Target: DUF6318 family protein from Cellulomonas fengjieae, possibly a single domain of it.

Target sequence: MPPEAMSTPSGDGAAAAATYFTQLYAYAYATADLTAWKAMSEPDCQFCNSVTEDINSMILERGSETSAPIVVTSAVGTPIEPGAFYSATVHMHQGASTRYDRDGNVVTTGVARSYELLFALAWRDGWFVRQIDTTTLDETAAP

Starting nanobody (VHH): QVQLQESGGGLVQAGGSLRLSCAASGNISSNSIMGWYRQAPGKEREFVAAIFRTGYAKYADSVKGRFTISRDNAKNTVYLQMNSLKPEDTAVYYCASMNYDYWGQGTQVTVSS

Co-folded model of the target and the binder:
């Protein structure tokens, strides 16, 4: 469910949109429902496309994925071209994950990690993600 | 804290090129988004280009294909290469650190017809 703060082309709106999209990542992997993810993704967003391709492959192989929750610890939006283009910096913790095949065998595991996500966001009567750059954060630096 | 100083402005004929530099006194490599903005007399300041720490760049429609933003983190410097300059590019150009809302004092670019 998109938050109400996202309805405004502002720094706070960009932060809300980035937070929402970060939660959509978890939702898309848990449910294989890419509808909202794709609706918000720009065609040239390489991060967005790689996630879509991974989930589509998981669907084709009838696999599944579980994870501990994503926790967004901060989000700050910055107008770059006010009314049109924004950035947002999201700090988040992604819990451990497990990918299963169609028979329920473990295919892979992911360890819990903290990330900084740097979003490039367009506003066109709604938010659209043009790019996400990720940086893994040192777990020993976080409280 | 970052302090920003632009240089490289000047007078150039239409069709010419200039390269602007923005020297930073702090560490610009730490999760910074750097941008170039410009203001012509009697007009609002407008966006020209921005560059993210990883090299992703966004340009205003009016400069796409003519201007290139780049950064050299080792030198704490951001550049704006301006090619195929037009009289409407005449403005004071400002470098900005968008994460911290720091701005330089500006450098004048004048493009004669």
């Amino acid at each position: 469910m998109p938050p109400e703060a996202m309805s405004t082309p502002s720094g706070d709106g960009a932060a809300a949109a980035a937070t929402y999209f970060t939660q959509l990542y978890a939702y898309a992997y848990a449910t294989a429902d890419l509808t909202a993810w794709k609706a918000m993704s720009e065609p040239d967003c390489q991060f967005c496309n790689s996630v879509t391709e991974d989930i589509n492959s998981m669907i084709l192989e009838r696999g599944s994925e579980t994870s501990a929750p994503i926790v967004v610890t901060s989000a700050v939006g910055t107008p770059i071209e006010p009314g049109a283009f924004y950035s947002a910096t999201v700090h988040m913790h992604q819990g451990a994950s497990t990918r299963y095949d169609r028979d329920g065998n473990v295919v892979t595991t992911g360890v819990a990690r903290s990330y900084e996500l740097l979003f490039a966001l367009a506003w066109r009567d709604g938010w659209f993600v043009r790019q996400i750059d990720t940086t893994t954060l040192d777990e020993t630096a976080a409280p | 804290q970052v302090q920003l100083q632009e240089s490289g402005g000047g007078l150039v004929q239409a069709g010419g090129s200039l390269r602007l530099s923005c020297a930073a006194s702090g560490n610009i490599s730490s999760n910074s988004i750097m941008g170039w903005y410009r203001q012509a007399p009697g007009k609002e300041r407008e966006f020209v280009a921005a560059i993210f720490r990883t090299g992703y760049a966004k340009y205003a429609d009016s400069v796409k294909g003519r201007f290139t933003i780049s950064r050299d983190n080792a030198k704490n410097t951001v550049y704006l290469q301006m090619n195929s300059l037009k009289p409407e590019d005449t403005a004071v150009y400002y470098c900005a650190s968008m994460n911290y809302d720091y701005w330089g004092q500006g450098t004048q670019v004048t493009v004669s017809s």

All structures and binding outcomes here are computed predictions, not measurements.

## Step 1: R53L

The binder's R53, in CDR2, forms a salt bridge with target E116. The predicted outcome for R53L is a looser binder than the start, which remains the working design. The variant cannot be placed reliably on the target. Leucine has no charge to pair with E116, which may explain the loss.

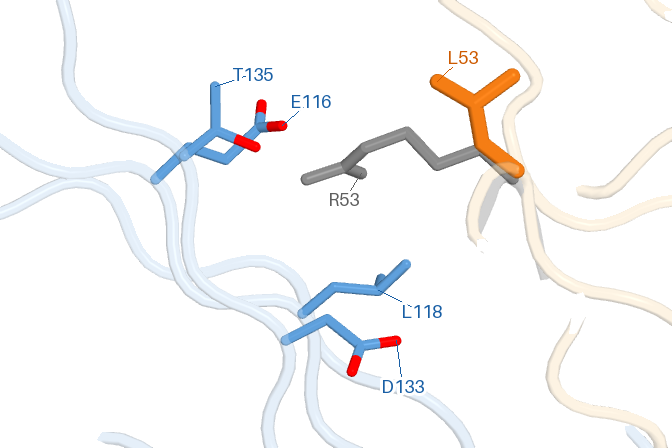
R53L laid onto the earlier pose, with the old side chain in gray, the new one in orange, and target E116, L118, D133 and T135 in blue. Throughout, dashed lines are the polar contacts of just the one model drawn; the text goes by what most predictions agree on, which may be fewer bonds.

## Step 2: N31I

N31, in CDR1, makes no lasting contact with the target. When binding is computed for N31I, the mutation neither helps nor hurts, and it is not kept. Isoleucine finds no steady partner either, so this position probably contributes little to the interface.

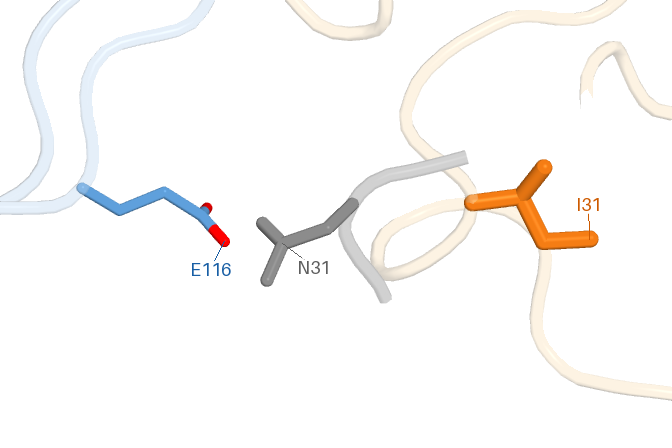
N31I, shown with target E116.

## Step 3: I33H

I33, in CDR1, rests against target I80 and L118. Relative to the working design, I33H is predicted to bind far worse. No dependable pose emerges. A polar imidazole ring is probably a poor substitute for isoleucine against two aliphatic side chains.

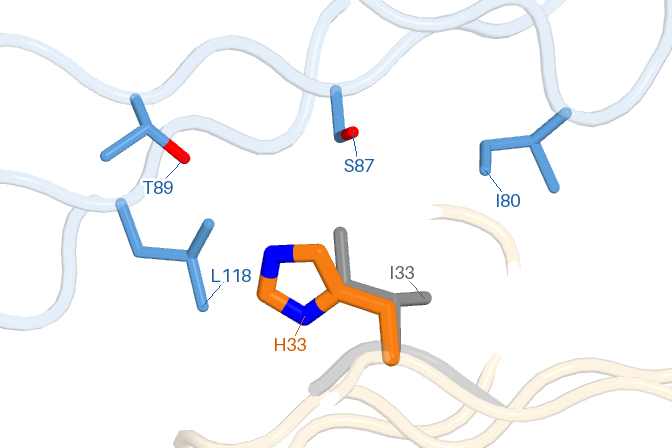
I33H laid onto the earlier pose, with target I80, S87, T89 and L118.

## Step 4: F52Y

F52, in CDR2, lies against target S87, L118 and A120. With F52Y, the modelled binder ends up binding far worse, and its placement becomes uncertain. Tyrosine adds only a hydroxyl, which suggests that this largely nonpolar patch lacks either the room or a hydrogen-bond partner for it.

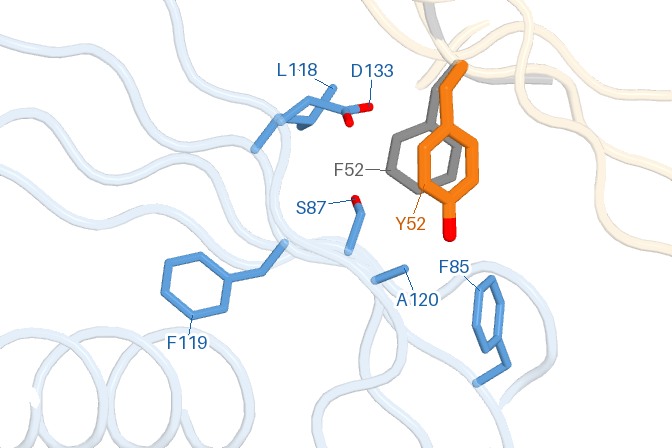
F52Y laid onto the earlier pose, with target residues including S87, L118, F119 and A120.

## Step 5: Y56Q

Y56, in CDR2, covers target A120 and Q131. The binder bearing Y56Q is predicted to underperform the working design by a wide margin. It yields no convincing complex. A flexible, polar glutamine probably cannot replace the broad packing face of an aromatic ring.

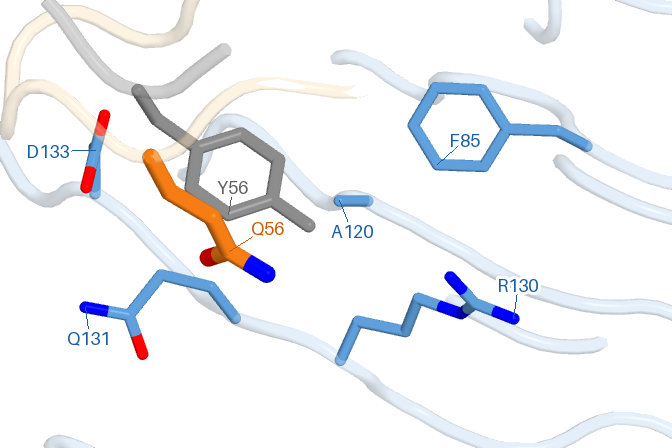
Y56Q, with target F85, A120, R130, Q131 and D133.

## Step 6: T54S

T54, in CDR2, both hydrogen-bonds to target D133 and presses against it. The predicted outcome for T54S is a tighter binder, which becomes the working design. Serine keeps the hydrogen bond and gives up the packing. The hydroxyl seems to be the useful part, while threonine's methyl group may crowd the carboxylate.

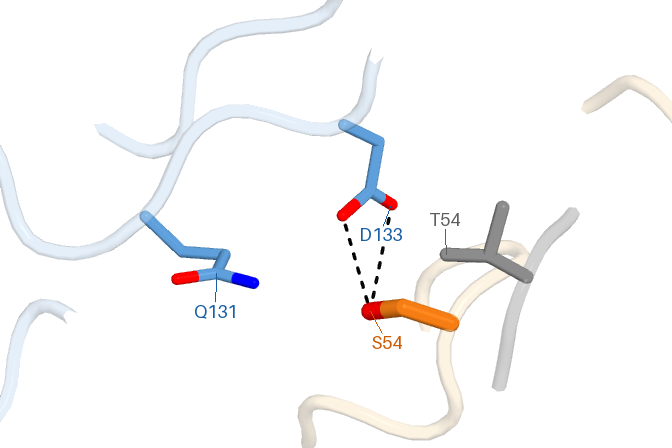
T54S, with target Q131 and D133.

## Step 7: I33L+Y56M

In the working design, I33 touches target L118, while Y56 lies on target A120 and Q131 and hydrogen-bonds to R130. When binding is computed for I33L+Y56M, the pair hurts it.

L33 contacts target I80 instead, and M56 only grazes target F85, A120 and R130. Binder N31 gains contact with target D133 and binder N99 a hydrogen bond to target S87, but binder R53 loses its hydrogen bond to target T135. The missing ring at 56 is a plausible cause, though the two mutations cannot be separated.

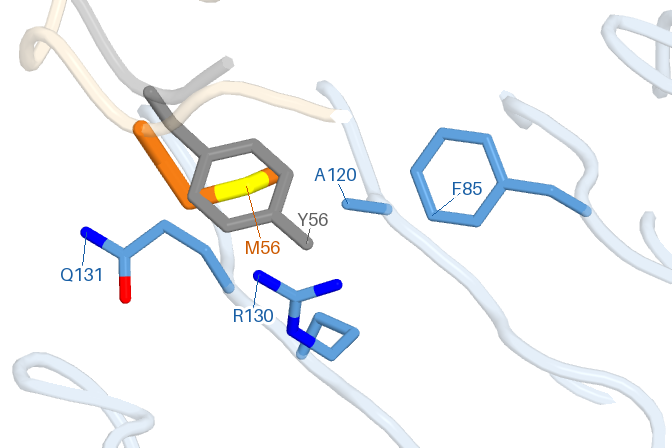
Y56M, with target F85, A120, R130 and Q131.

## Step 8: S54D

The binder's S54 hydrogen-bonds to target D133. Relative to the working design, S54D is expected to bind worse. D54 hydrogen-bonds to target Q131 but brings a negative charge close to D133. Binder R53 gains a salt bridge with D133, while binder Y56 loses its packing against target A120 and Q131. Repulsion between the carboxylates and the lost packing probably outweigh the new polar contacts.

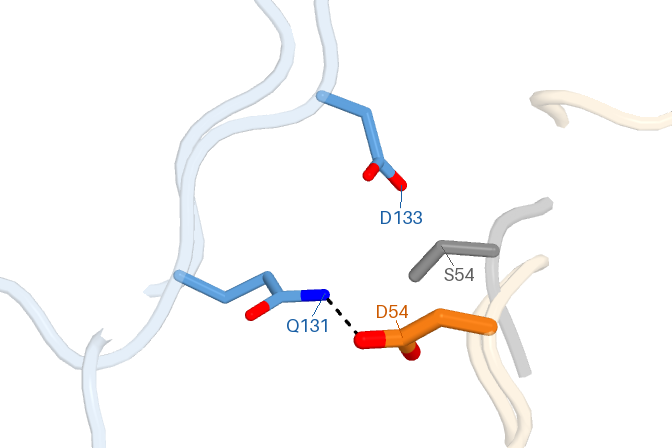
S54D, with target Q131 and D133.

## Step 9: S54P+K58D

S54 bonds to target D133, and K58, also in CDR2, forms a salt bridge with target E81 and leans on F85. With S54P+K58D, the binder ends up with weaker predicted binding.

P54 has no stable contact. D58 still touches target F85 and pairs with R130, but sits near the like-charged E81. The pose shifts: binder N31, I33 and F52 pick up target D133, S87 and Q131, respectively, while binder I33, R53 and Y56 let go of target L118, T135 and A120. The lost hydroxyl, the reversed charge or both could be responsible.

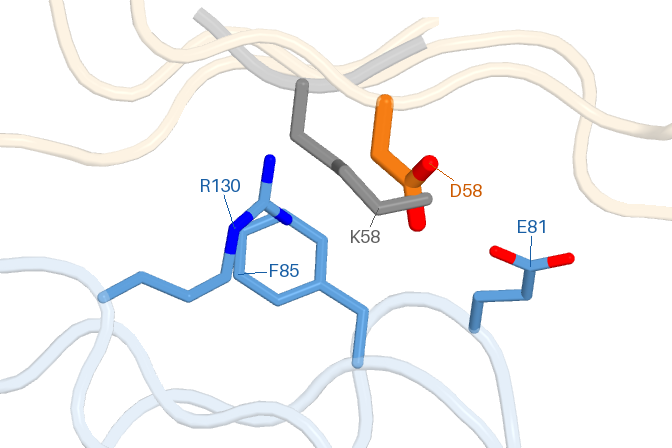
K58D, with target E81, F85 and R130.

## Step 10: R53L

In the working design, which carries T54S, R53 hydrogen-bonds to target T135. The binder bearing R53L is predicted to underperform that design. L53 only brushes target D133, and binder Y56 loses contact with target Q131. Together with step 1, this suggests that arginine reaches polar partners that leucine cannot engage.

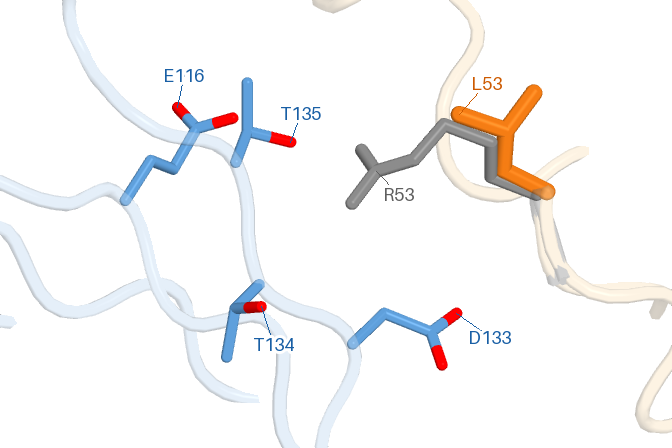
R53L, with target E116, D133, T134 and T135.

## Step 11: A50V

A50, in CDR2, scarcely reaches target I80. The predicted outcome for A50V is tighter binding, and the working design now carries A50V+T54S. Valine makes full contact with I80. Its added methyl groups probably fill a small hydrophobic gap beside this target residue.

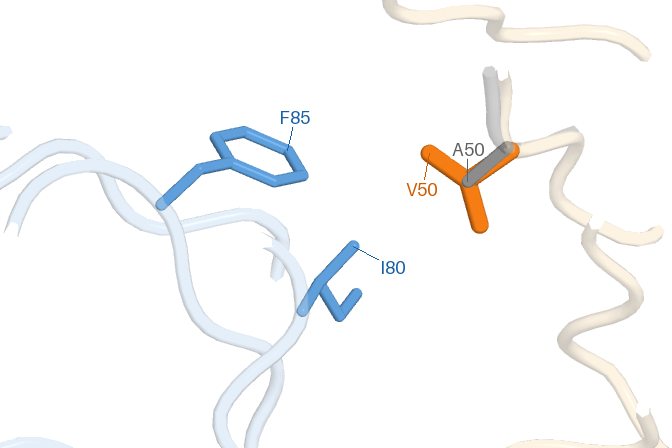
A50V, with target I80 and F85.

## Step 12: V50E+Y56W

V50 sits against target I80, and Y56 now spans target F85, A120, R130 and Q131. When binding is computed for V50E+Y56W, the pair hurts it severely. There is no reliable pose from which to read contacts. A carboxylate against I80 is likely to be costly, but this step alone cannot divide the effect between the mutations.

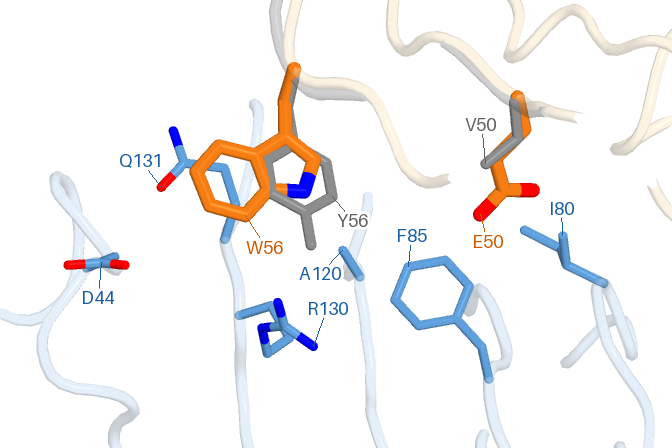
V50E+Y56W laid onto the earlier pose, with target residues including I80, F85, A120, R130 and Q131.

## Step 13: I33Q

The binder's I33 contacts target L118. Relative to the working design, I33Q is predicted to bind far worse, and the complex is left poorly defined. Glutamine and the histidine of step 3 differ in shape but are both polar, which points to a need for hydrophobic character at this position.

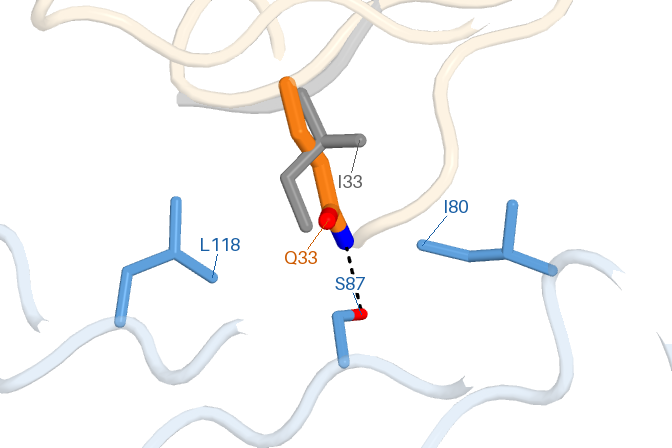
I33Q, with target I80, S87 and L118.

## Step 14: Y56W+K58N

Y56 lies across target F85, A120, R130 and Q131, and K58 pairs with target E81 while touching F85. With Y56W+K58N, the modelled binder ends up binding better, and both mutations join the working design.

W56 covers the same target residues as tyrosine. N58 keeps the F85 contact and trades the salt bridge for a hydrogen bond to target R130. The larger indole may bury more surface, and a neutral amide may sit comfortably between E81 and R130, but neither mutation is tested alone.

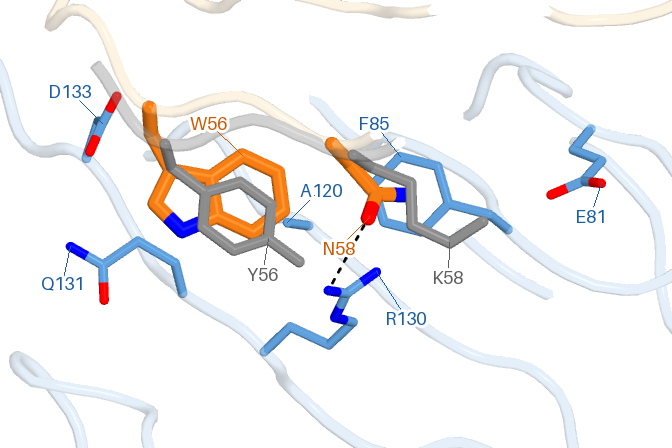
Y56W+K58N, with target E81, F85, A120, R130, Q131 and D133.

## Step 15: M98A+Y100R

In CDR3, M98 packs against target I80, while Y100 has no consistent partner. The binder bearing M98A+Y100R is predicted to fall far short of the working design.

A98 only skims target T78 and I80, and R100 hardly reaches target P79. Binder framework residue Y37 also loses its hydrogen bond to the I80 backbone. Shortening the methionine may loosen the whole hold on I80, although the arginine could share the blame.

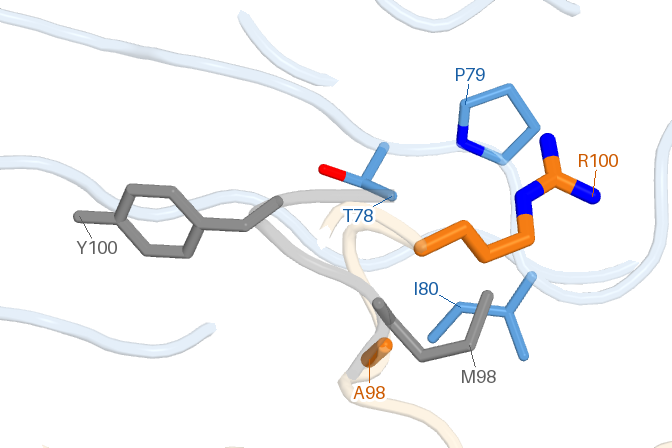
M98A+Y100R, with target T78, P79 and I80.

## Step 16: I33W+F52M

I33 touches target L118, and F52 rests on target L118, F119 and A120. The predicted outcome for I33W+F52M is a looser binder than the working design.

W33 spreads over target I80, F85, S87, L118 and A120, and M52 reaches target L118, A120, Q131 and D133. Binder M98, however, loses target I80. The bulky indole may displace it, or methionine may fit less well than the phenyl ring at 52. A wider spread of contacts need not mean a better fit.

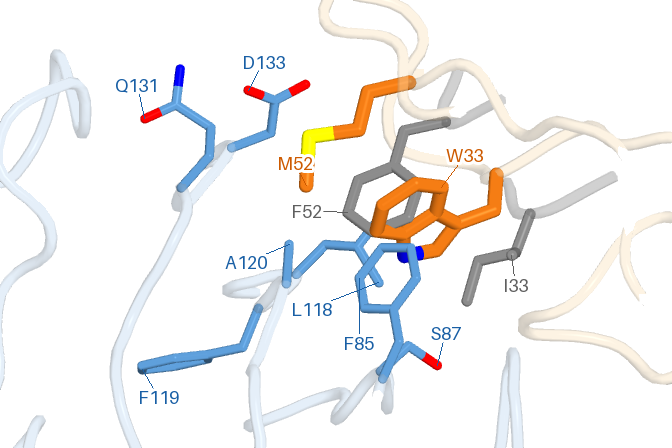
I33W+F52M, with target residues including F85, S87, L118, F119 and A120.

## Step 17: V50E

V50 packs against target I80 in the working design, which includes W56 and N58. When binding is computed for V50E alone, the mutation hurts it badly. E50 still touches I80, but binder W56 loses contact with target F85. The likely cost is stripping water from a charge placed against a nonpolar side chain. V50E could therefore account for the loss in step 12.

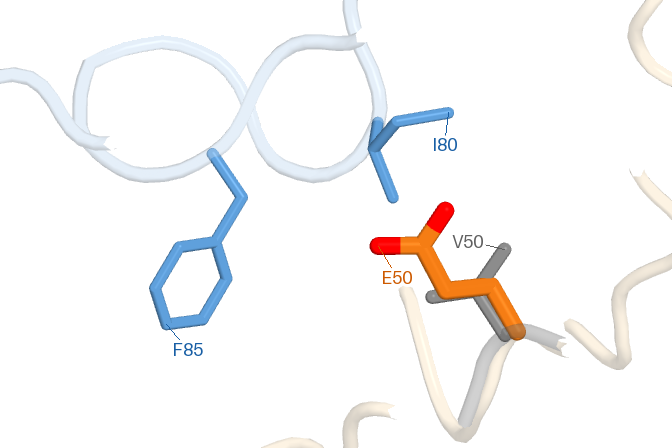
V50E, with target I80 and F85.

## Step 18: W56L

The binder's W56 covers target F85, A120, R130 and Q131. Relative to the working design, W56L is expected to bind worse, so tryptophan stays. L56 retains only R130, and binder F52 loses target F119. Hydrophobicity alone seems insufficient here: leucine, like glutamine and methionine, lacks a flat ring to span the patch.

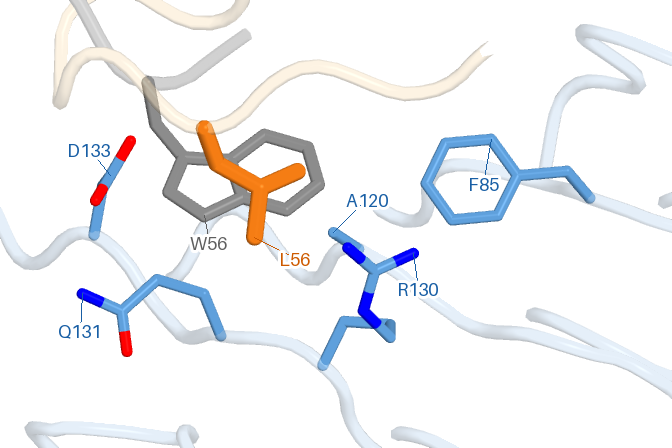
W56L, with target F85, A120, R130, Q131 and D133.

## Final design

The best design overall is that of step 14, carrying A50V+T54S+Y56W+K58N, all in CDR2. It is predicted to bind far better than the start, and its interface is modelled with confidence. Residue numbers run sequentially along each chain and follow no antibody scheme.

Final sequence: QVQLQESGGGLVQAGGSLRLSCAASGNISSNSIMGWYRQAPGKEREFVAVIFRSGWANYADSVKGRFTISRDNAKNTVYLQMNSLKPEDTAVYYCASMNYDYWGQGTQVTVSS

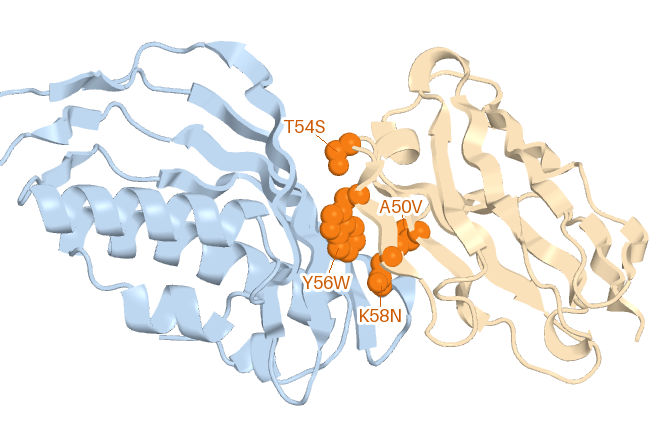
The final complex, with the target in pale blue, the binder in pale orange and the side chains that differ from the start as orange spheres.

## What this target wants

The predictions favor a binder that lays hydrophobic side chains across the target's strands. Target I80 is one focus, surrounded by binder F47, V50 and M98, with binder Y37 hydrogen-bonding to its backbone. Valine is preferred to alanine at 50, and M98 is probably worth keeping, though it is changed only in a pair. Around target L118 and A120, the favored binder residues are isoleucine at 33 and phenylalanine at 52. Position 56 does best with a large aromatic ring spanning target F85, A120, R130 and Q131.

Among polar contacts, the predictions favor a small hydroxyl side chain at 54 for target D133. Asparagine at 58, bonded to target R130, does well alongside W56, so the salt bridge to target E81 appears dispensable. Arginine is preferred to leucine at 53, although it is not among the final design's contacts.

The changes to avoid are polar residues at 33, a negative charge at 50 or 54, a ring hydroxyl at 52 and loss of the aromatic ring at 56.